A lysine on a strand of the target, a bacterial cupin type-2 domain-containing protein, offers a binder both a positive charge and a long hydrocarbon stem. The site around it includes an arginine, threonines, hydrophobic side chains and neighbouring loops.

Target sequence: MVIDWSKLPAVPGMRPGSVRRGICADQISAVQIEVAADAEFDGKTHWHEHEQILVVVSGFCKIVIDGQTMTARQGDLVFFPSKSRHAVIGTGPEGCVYYELFAPARPDQLPGWVGSSPLRFD

The binder is a 120-residue nanobody, and its starting sequence is: QVQLVESGGALVQPGGSLRLSCAASGRIEMILDVRWYRQAPGKEREWVAYITYDDGETLYEDSVKGRFTISRDDARNTVYLQMNSLKPEDTAVYYCAALIEVRGHFRRYWGQGTQVTVSS

Backbone model:
């Protein structure tokens, strides 16, 4: 099946100025994140056991992984190892859109989740 | 505490040039990028120029390409915006904003702005 993100419910992302849409299958999940140019970032890293891939669809974003900062640009794929300390810490001047893929799946990112977040903080 | 201070704004005639400076001071572990924005009266703030510190890549809004150049002086923690061939539509308050690491936290800091007026 081809996913049409525009048909999925939008929910607020992790920060003001972001919007998340998501799907969840048995073993993997995917989200689309739209980040406005004026979004605010707290720069606070988190970790989880899930392996994660971030794919930049448009614009660019600034990322930190285990203390190393980098810029991810359109078409780049960024891998986050299990338990890595990471965050998106900024965007390009026009904002950005990226996908995130998780294994195992993250149903907590879908509307209606009432359980605990799997995100850990140091 | 981190401060950004813009300077160099002035009144100039159309076709003229200005060089703006954005000086960063305070306890700074790392600067990751700097942007210039501008805001004309009654309009929304818009980005103008961007420079990233990891590889020095620069980016410009279409209306200023070829006329404006962003550059940096790491010894002075200062970023410049060279503005050439100025037009009346470039009239605005110009702001710098920098993504800065302080004590392991990443925040965008803003200056107070400097006025550029292009008038015949």
């Amino acid at each position: 099946m081809v996913i049409d993100w525009s048909k999925l419910p939008a929910v607020p992302g992790m920060r003001p100025g972001s919007v998340r849409r998501g799907i969840c299958a048995d073993q993997i999940s995917a989200v689309q994140i739209e980040v406005a140019a004026d979004a605010e970032f707290d720069g606070k890293t988190h970790w989880h056991e899930h392996e994660q891939i971030l794919v930049v669809v448009s614009g660019f974003c600034k990322i930190v992984i285990d203390g190393q900062t980098m810029t991810a640009r359109q078409g780049d794929l960024v891998f986050f190892p299990s338990k890595s300390r990471h965050a998106v810490i900024g965007t390009g001047p026009e904002g950005c859109v990226y996908y995130e893929l998780f294994a195992p799946a993250r149903p907590d990112q879908l509307p209606g989740w009432v359980g605990s977040s799997p995100l850990r903080f140091d | 505490q981190v401060q950004l201070v813009e300077s160099g704004g002035a009144l100039v005639q159309p076709g003229g040039s200005l060089r703006l400076s954005c000086a960063a001071s305070g306890r700074i572990e790392m600067i990751l990028d700097v942007r210039w924005y501008r805001q004309a009266p009654g309009k929304e703030r818009e980005w103008v120029a961007y420079i990233t510190y990891d590889d020095g890549e620069t980016l410009y809004e279409d209306s200023v390409k070829g006329r404006f150049t962003i550059s940096r002086d790491d010894a002075r923690n200062t970023v410049y915006l060279q503005m050439n061939s100025l037009k009346p539509e470039d009239t605005a308050v110009y702001y710098c904003a920098a993504l800065i690491e302080v004590r392991g936290h990443f925040r965008r800091y803003w200056g107070q702005g400097t006025q550029v007026t292009v008038s015949s």

Residues are numbered sequentially along each chain, not by an antibody convention, which makes that target lysine K62. Every structure and outcome here is a computed prediction, and none has been checked at the bench. Each design is compared with its parent, the best design up to that point.

## Design 1: position 105

Q: In the computational model, does H105->R tighten or loosen the complex with the target?

A: It loosens the modelled complex. Binder H105, in CDR3, only grazes target D42. Arginine might seem a natural partner for that aspartate, but the variant cannot be placed reliably on the target, so no contacts explain the loss. The parent stays.

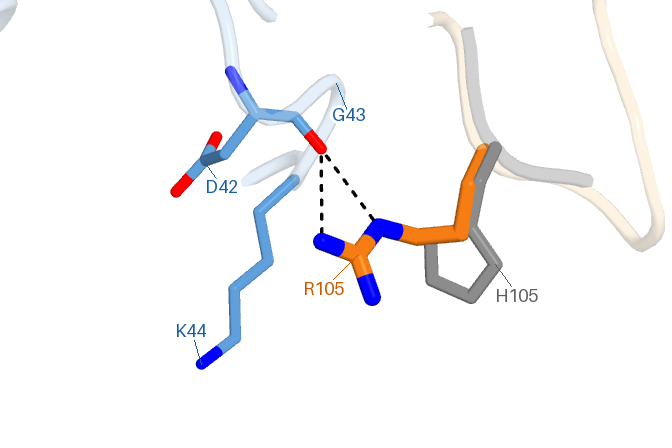
H105->R near target D42, G43 and K44, with the old side chain in gray, the new one in orange and target residues in blue. Each close-up shows one of several predicted models, with close polar atoms joined by dashes; only those that persist from model to model count as bonds in the text.

## Design 2: position 54

Q: Is the D54->G variant predicted to be a stronger binder?

A: No, it is predicted to be weaker. Binder D54, in CDR2, forms a salt bridge with target K62 and a hydrogen bond with target T71. Glycine removes the carboxylate and frees the backbone, either of which may explain why the variant finds no dependable binding position. D54 is kept.

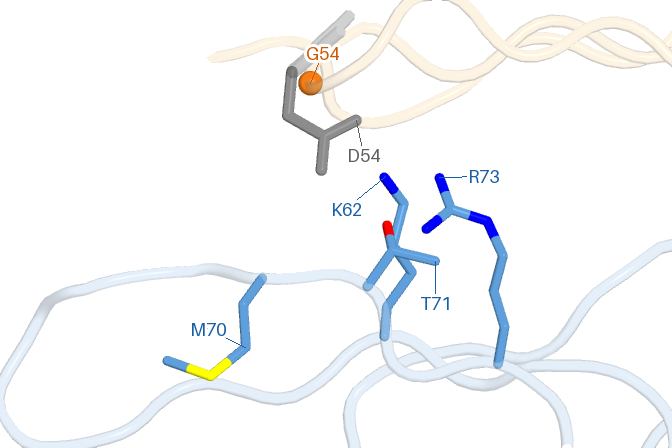
D54->G beside target K62, M70, T71 and R73.

## Design 3: position 30

Q: With M30->K, does the modelled binder become less sticky toward the target?

A: No, it is predicted to become stickier. In CDR1, M30 hardly reaches target T69, whereas K30 hydrogen-bonds to it. Lysine is also long and flexible, but its amino tip can donate to a threonine oxygen, which probably accounts for the gain. This design becomes the parent.

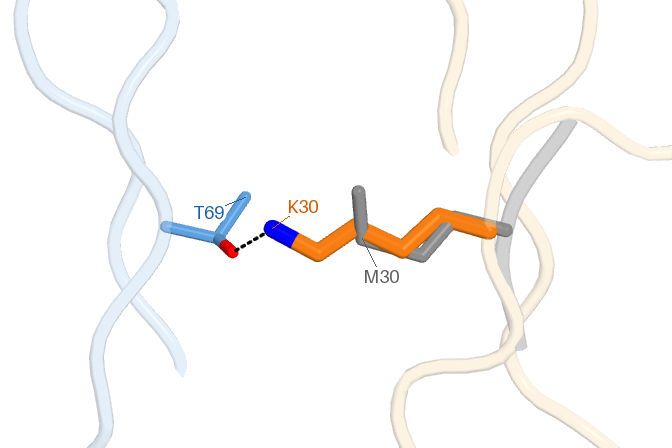
M30->K beside target T69.

## Design 4: positions 105 and 106

Q: Do H105->R and F106->Y together improve predicted binding to the target?

A: Yes, predicted binding improves. In this parent's CDR3, H105 has no lasting contact. R105 hydrogen-bonds to the backbone of target D42 and lies against target G43 and K44, despite sharing that lysine's charge. Binder Y106 keeps the phenylalanine's packing against target V64, T69 and I89 and adds a hydrogen bond between its own backbone and that of target G43. Binder L99 also gains contact with target I89.

H105->R alone hurts an earlier parent and F106->Y is not tried alone, so the credit belongs to the pair. Both are carried forward.

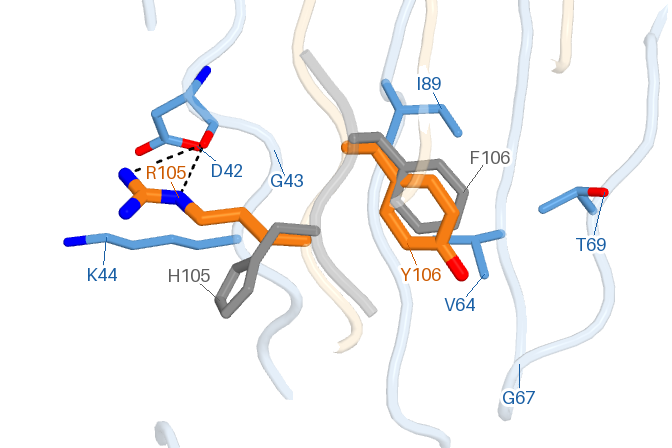
H105->R and F106->Y with target D42, G43, K44, V64, T69 and I89.

## Design 5: position 105

Q: Would you expect R105->E to destabilise the binder–target complex?

A: No, predicted stability stays about the same. Glutamate gives up the arginine's hydrogen bond to target D42 and only brushes target G43. It also removes a positive charge from beside target K44, so loss and relief may cancel, or the arginine's contacts may simply be worth little. The parent keeps R105.

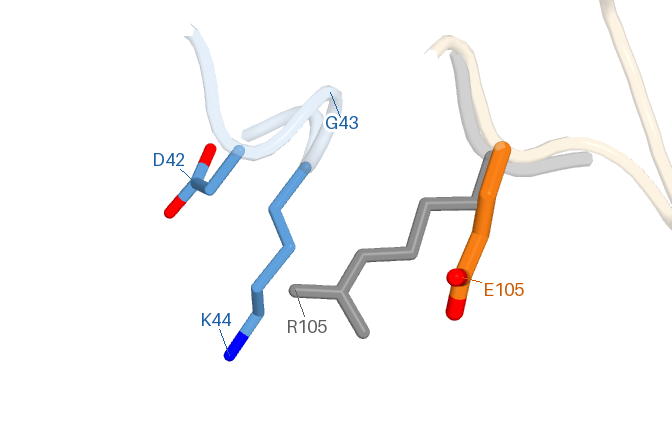
R105->E near target D42, G43 and K44.

## Design 6: positions 30 and 104

Q: In the model, do K30->L and G104->L tighten or loosen the complex?

A: They loosen the modelled complex greatly. Leucine cannot supply the hydrogen bond from binder K30 to target T69. In CDR3, G104 sits just within reach of target G43, and a bulky replacement might crowd or reshape the binder's loop. The variant's placement is too uncertain to show either effect, and the blame cannot be divided. Neither substitution is kept.

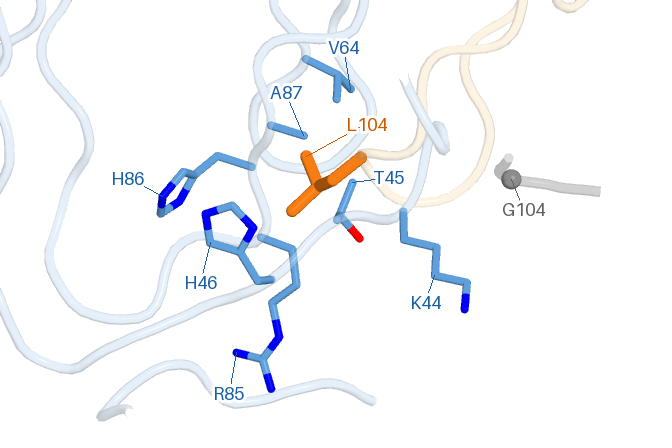
G104->L, with the variant laid onto the parent's pose, among target K44, T45, H46, V64, R85, H86 and A87.

## Design 7: position 105

Q: Is the R105->Y variant a stronger binder in the model?

A: No, it is predicted to bind about as well. Tyrosine trades the arginine's contacts with target D42, G43 and K44 for a light touch on G43, and binder Y106 loses its backbone hydrogen bond to that glycine. That so little changes suggests these loop contacts contribute modestly. The parent stands.

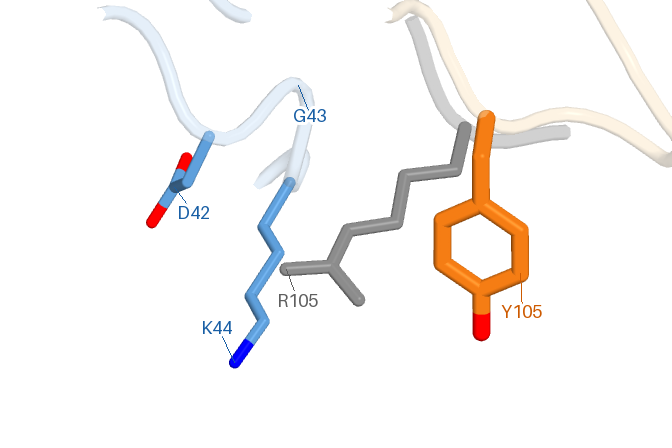
R105->Y beside target D42, G43 and K44.

## Design 8: position 52

Q: With T52->E, is the binder expected to become less sticky toward the target?

A: No, it is predicted to be about equally sticky. In CDR2, T52 hydrogen-bonds to target K62. Glutamate turns this into a salt bridge and also hydrogen-bonds to target T71. However, binder D54 loses its bonds to those same residues, and binder L32 exchanges a backbone hydrogen bond to target K62 for packing. The gains seem to offset the losses, and the substitution is not adopted.

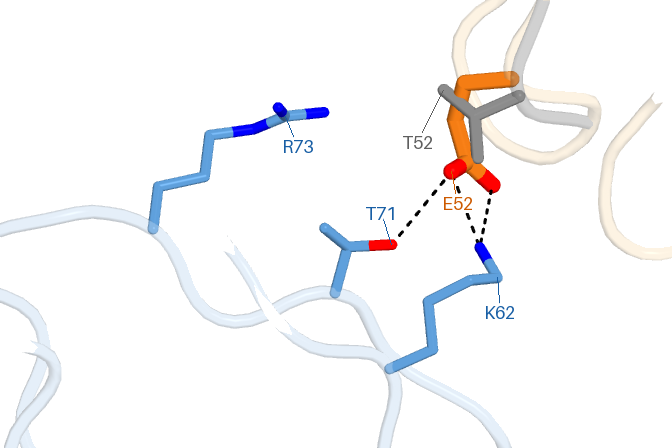
T52->E with target K62, T71 and R73.

## Design 9: position 52

Q: Does T52->D improve computed binding to the target?

A: Yes, computed binding improves. Where threonine offers a hydrogen bond to target K62, aspartate forms salt bridges with target K62 and R73, and it both hydrogen-bonds to and rests against target T71. Binder D54 gives up its salt bridge and a hydrogen bond, though it still holds the backbone of target T71, and binder D33 comes away from target K62.

Aspartate is a methylene shorter than glutamate, which apparently sets its charge where the lysine and arginine can share it. D52 joins the parent.

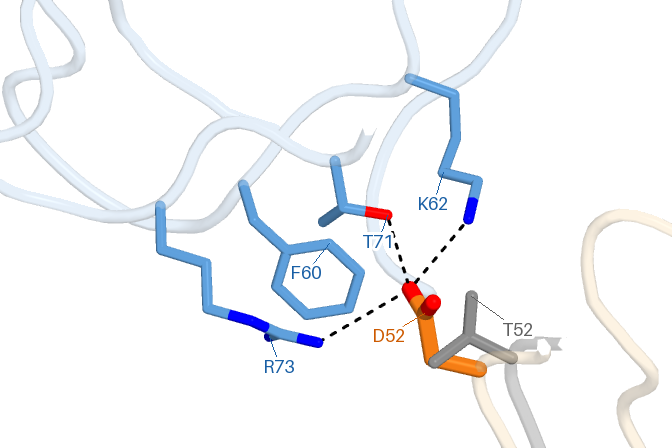
T52->D with target F60, K62, T71 and R73.

## Design 10: position 52

Q: Would you expect D52->F to destabilise the complex?

A: Yes, the complex is predicted to be strongly destabilised. Phenylalanine leans on target F60 but forfeits the aspartate's bonds to target K62, T71 and R73. Binder R35, W47 and E57 also lose packing against target P93, E94 and R73, respectively. Although binder D54 recovers its bonds to target K62 and T71, a nonpolar ring appears a poor exchange for an acid among these charges. D52 stays.

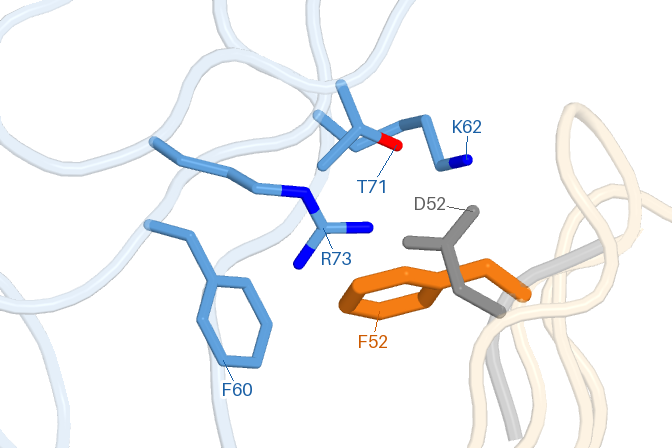
D52->F beside target F60, K62, T71 and R73.

## Design 11: positions 54 and 99

Q: Do D54->T and L99->I tighten or loosen the modelled complex?

A: They loosen it in the model. Binder D54 hydrogen-bonds to the backbone of target T71, while T54 only skims target K62 and T71. In CDR3, L99 nestles against target K62 and I89, but isoleucine, branched nearer the backbone, scarcely meets them. New contacts from binder D33 and Y50 to target K62 do not appear to compensate. Either substitution could be responsible, and both are dropped.

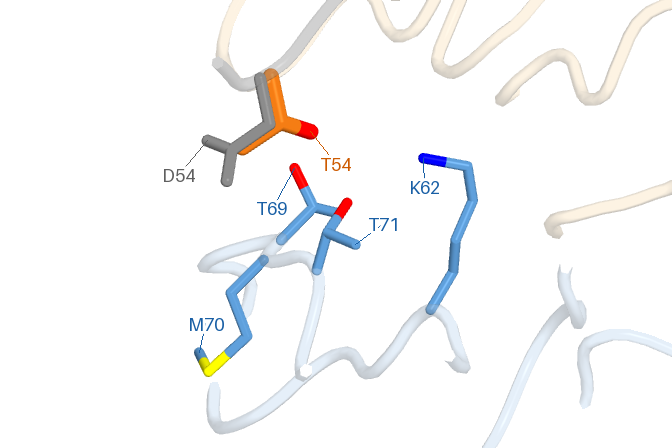
D54->T near target K62, T69, M70 and T71.

## Design 12: position 50

Q: Is the Y50->K variant expected to be a stronger binder?

A: No, it is predicted to be much weaker. The ring of binder Y50, in CDR2, lies against target F60 and P93. Lysine still reaches the phenylalanine but loses the proline and brings a positive charge close to target R73. Binder D52 also loses its hydrogen bond to target T71, and binder E57 its packing with target R73. Lost ring packing and charge repulsion probably both matter. Y50 is retained.

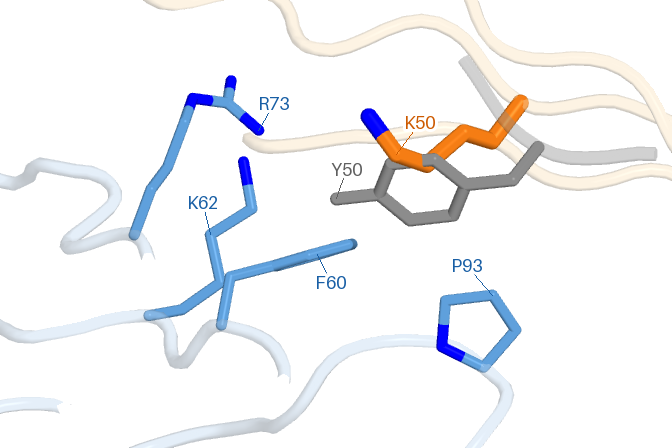
Y50->K with target F60, K62, R73 and P93.

## Design 13: position 105

Q: With R105->T, does the modelled binder become less sticky?

A: No, its predicted stickiness is about the same. Threonine makes only glancing contact with target D42 and G43, in place of the arginine's hydrogen bond and packing. Since acidic, aromatic and small polar side chains all match arginine, this position seems to bear little load in designs with binder Y106. The parent is unchanged.

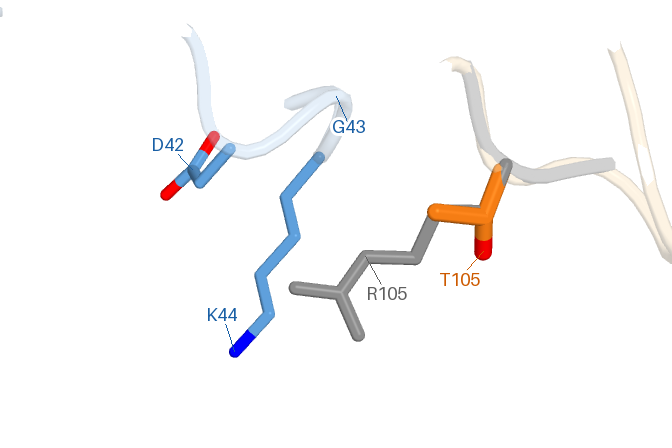
R105->T near target D42, G43 and K44.

## Design 14: position 104

Q: Does G104->N improve predicted binding?

A: No, the prediction is roughly neutral. Asparagine, like glycine, just grazes target G43, and the added packing of binder Y106 against that residue brings no clear benefit. There appears to be room for a modest polar side chain, but the parent keeps G104.

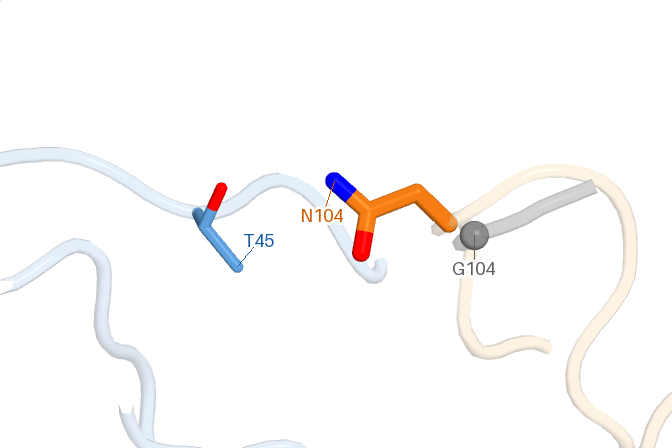
G104->N beside target T45.

## Design 15: position 32

Q: Would you expect L32->F to destabilise the complex?

A: Yes, the modelled complex is destabilised. In CDR1, L32 sits against target T69 while its backbone hydrogen-bonds to target K62. Phenylalanine touches both but lacks that bond. Binder D52 and D54 also lose their hydrogen bonds to target T71, and binder E57 slips off target R73, suggesting that the larger ring disturbs the fit of CDR2. L32 remains.

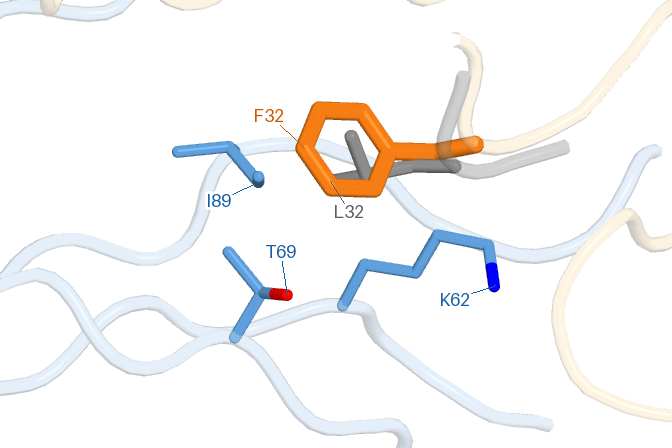
L32->F with target K62, T69 and I89.

## Design 16: position 99

Q: In the model, does L99->P tighten or loosen the complex?

A: It loosens the modelled complex severely. Leucine covers target K62 and I89, whereas proline holds no consistent contact. Binder L32 shifts its packing from target T69 to those vacated residues, and binder Y106 loses target V64. Proline is short and constrains the backbone, so it may distort CDR3 as well as leave a gap. L99 is kept.

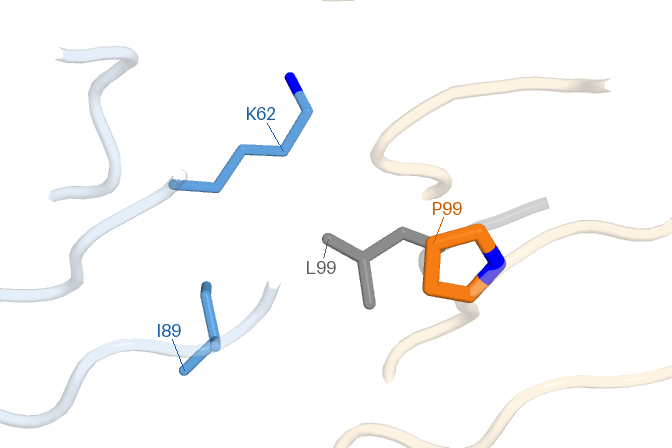
L99->P beside target K62 and I89.

## Design 17: positions 104 and 106

Q: Is the variant with G104->H and Y106->L a stronger binder in the model?

A: No, it is predicted to be far weaker. In the parent, G104 has only a faint contact with target G43, while Y106 spreads over target V64, T69 and I89. Leucine may cover that patch poorly, or histidine may crowd the loop, but the variant yields no trustworthy arrangement and the effects cannot be separated. The parent stays.

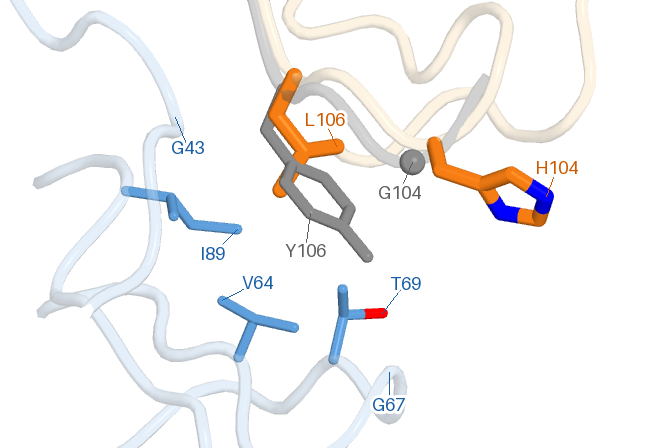
G104->H and Y106->L with target G43, V64, G67, T69 and I89.

## What the predictions favor

The best design overall is design 9, which carries M30->K, T52->D, H105->R and F106->Y. It ranks far above the start, and its interface is modelled with confidence.

Final sequence: QVQLVESGGALVQPGGSLRLSCAASGRIEKILDVRWYRQAPGKEREWVAYIDYDDGETLYEDSVKGRFTISRDDARNTVYLQMNSLKPEDTAVYYCAALIEVRGRYRRYWGQGTQVTVSS

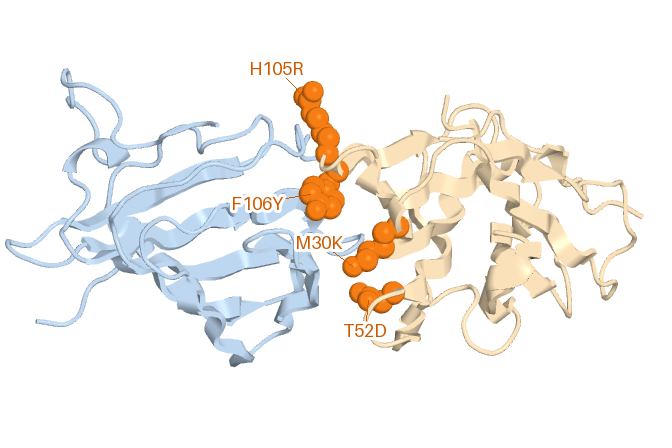
The whole final complex, with the target in pale blue, the binder in pale orange and the side chains that differ from the start as orange spheres.

Facing target K62, T71 and R73, the predictions favor an acidic CDR2. Aspartate does best of the residues tried at binder position 52, supported by binder D54 on the backbone of target T71 and binder D55 paired with target R73. At binder position 30, they prefer lysine, a long hydrogen-bond donor that reaches target T69.

Around these polar contacts, they favor closely fitted packing: binder Y50 on target F60 and P93, binder L32 on target T69, and binder L99 on target K62 and I89. An aromatic ring at binder position 106 probably suits target V64, T69 and I89, though it is only changed alongside another substitution. Binder R35 and W47 meet the target around P93 but are never varied. With binder Y106 present, position 105 accepts varied side chains, and position 104 tolerates asparagine.

In the binder, the predictions argue against lysine at 50, phenylalanine at 32 or 52, glycine at 54 and proline at 99. Bulky residues at 104 also deserve caution, although that evidence comes only from paired substitutions.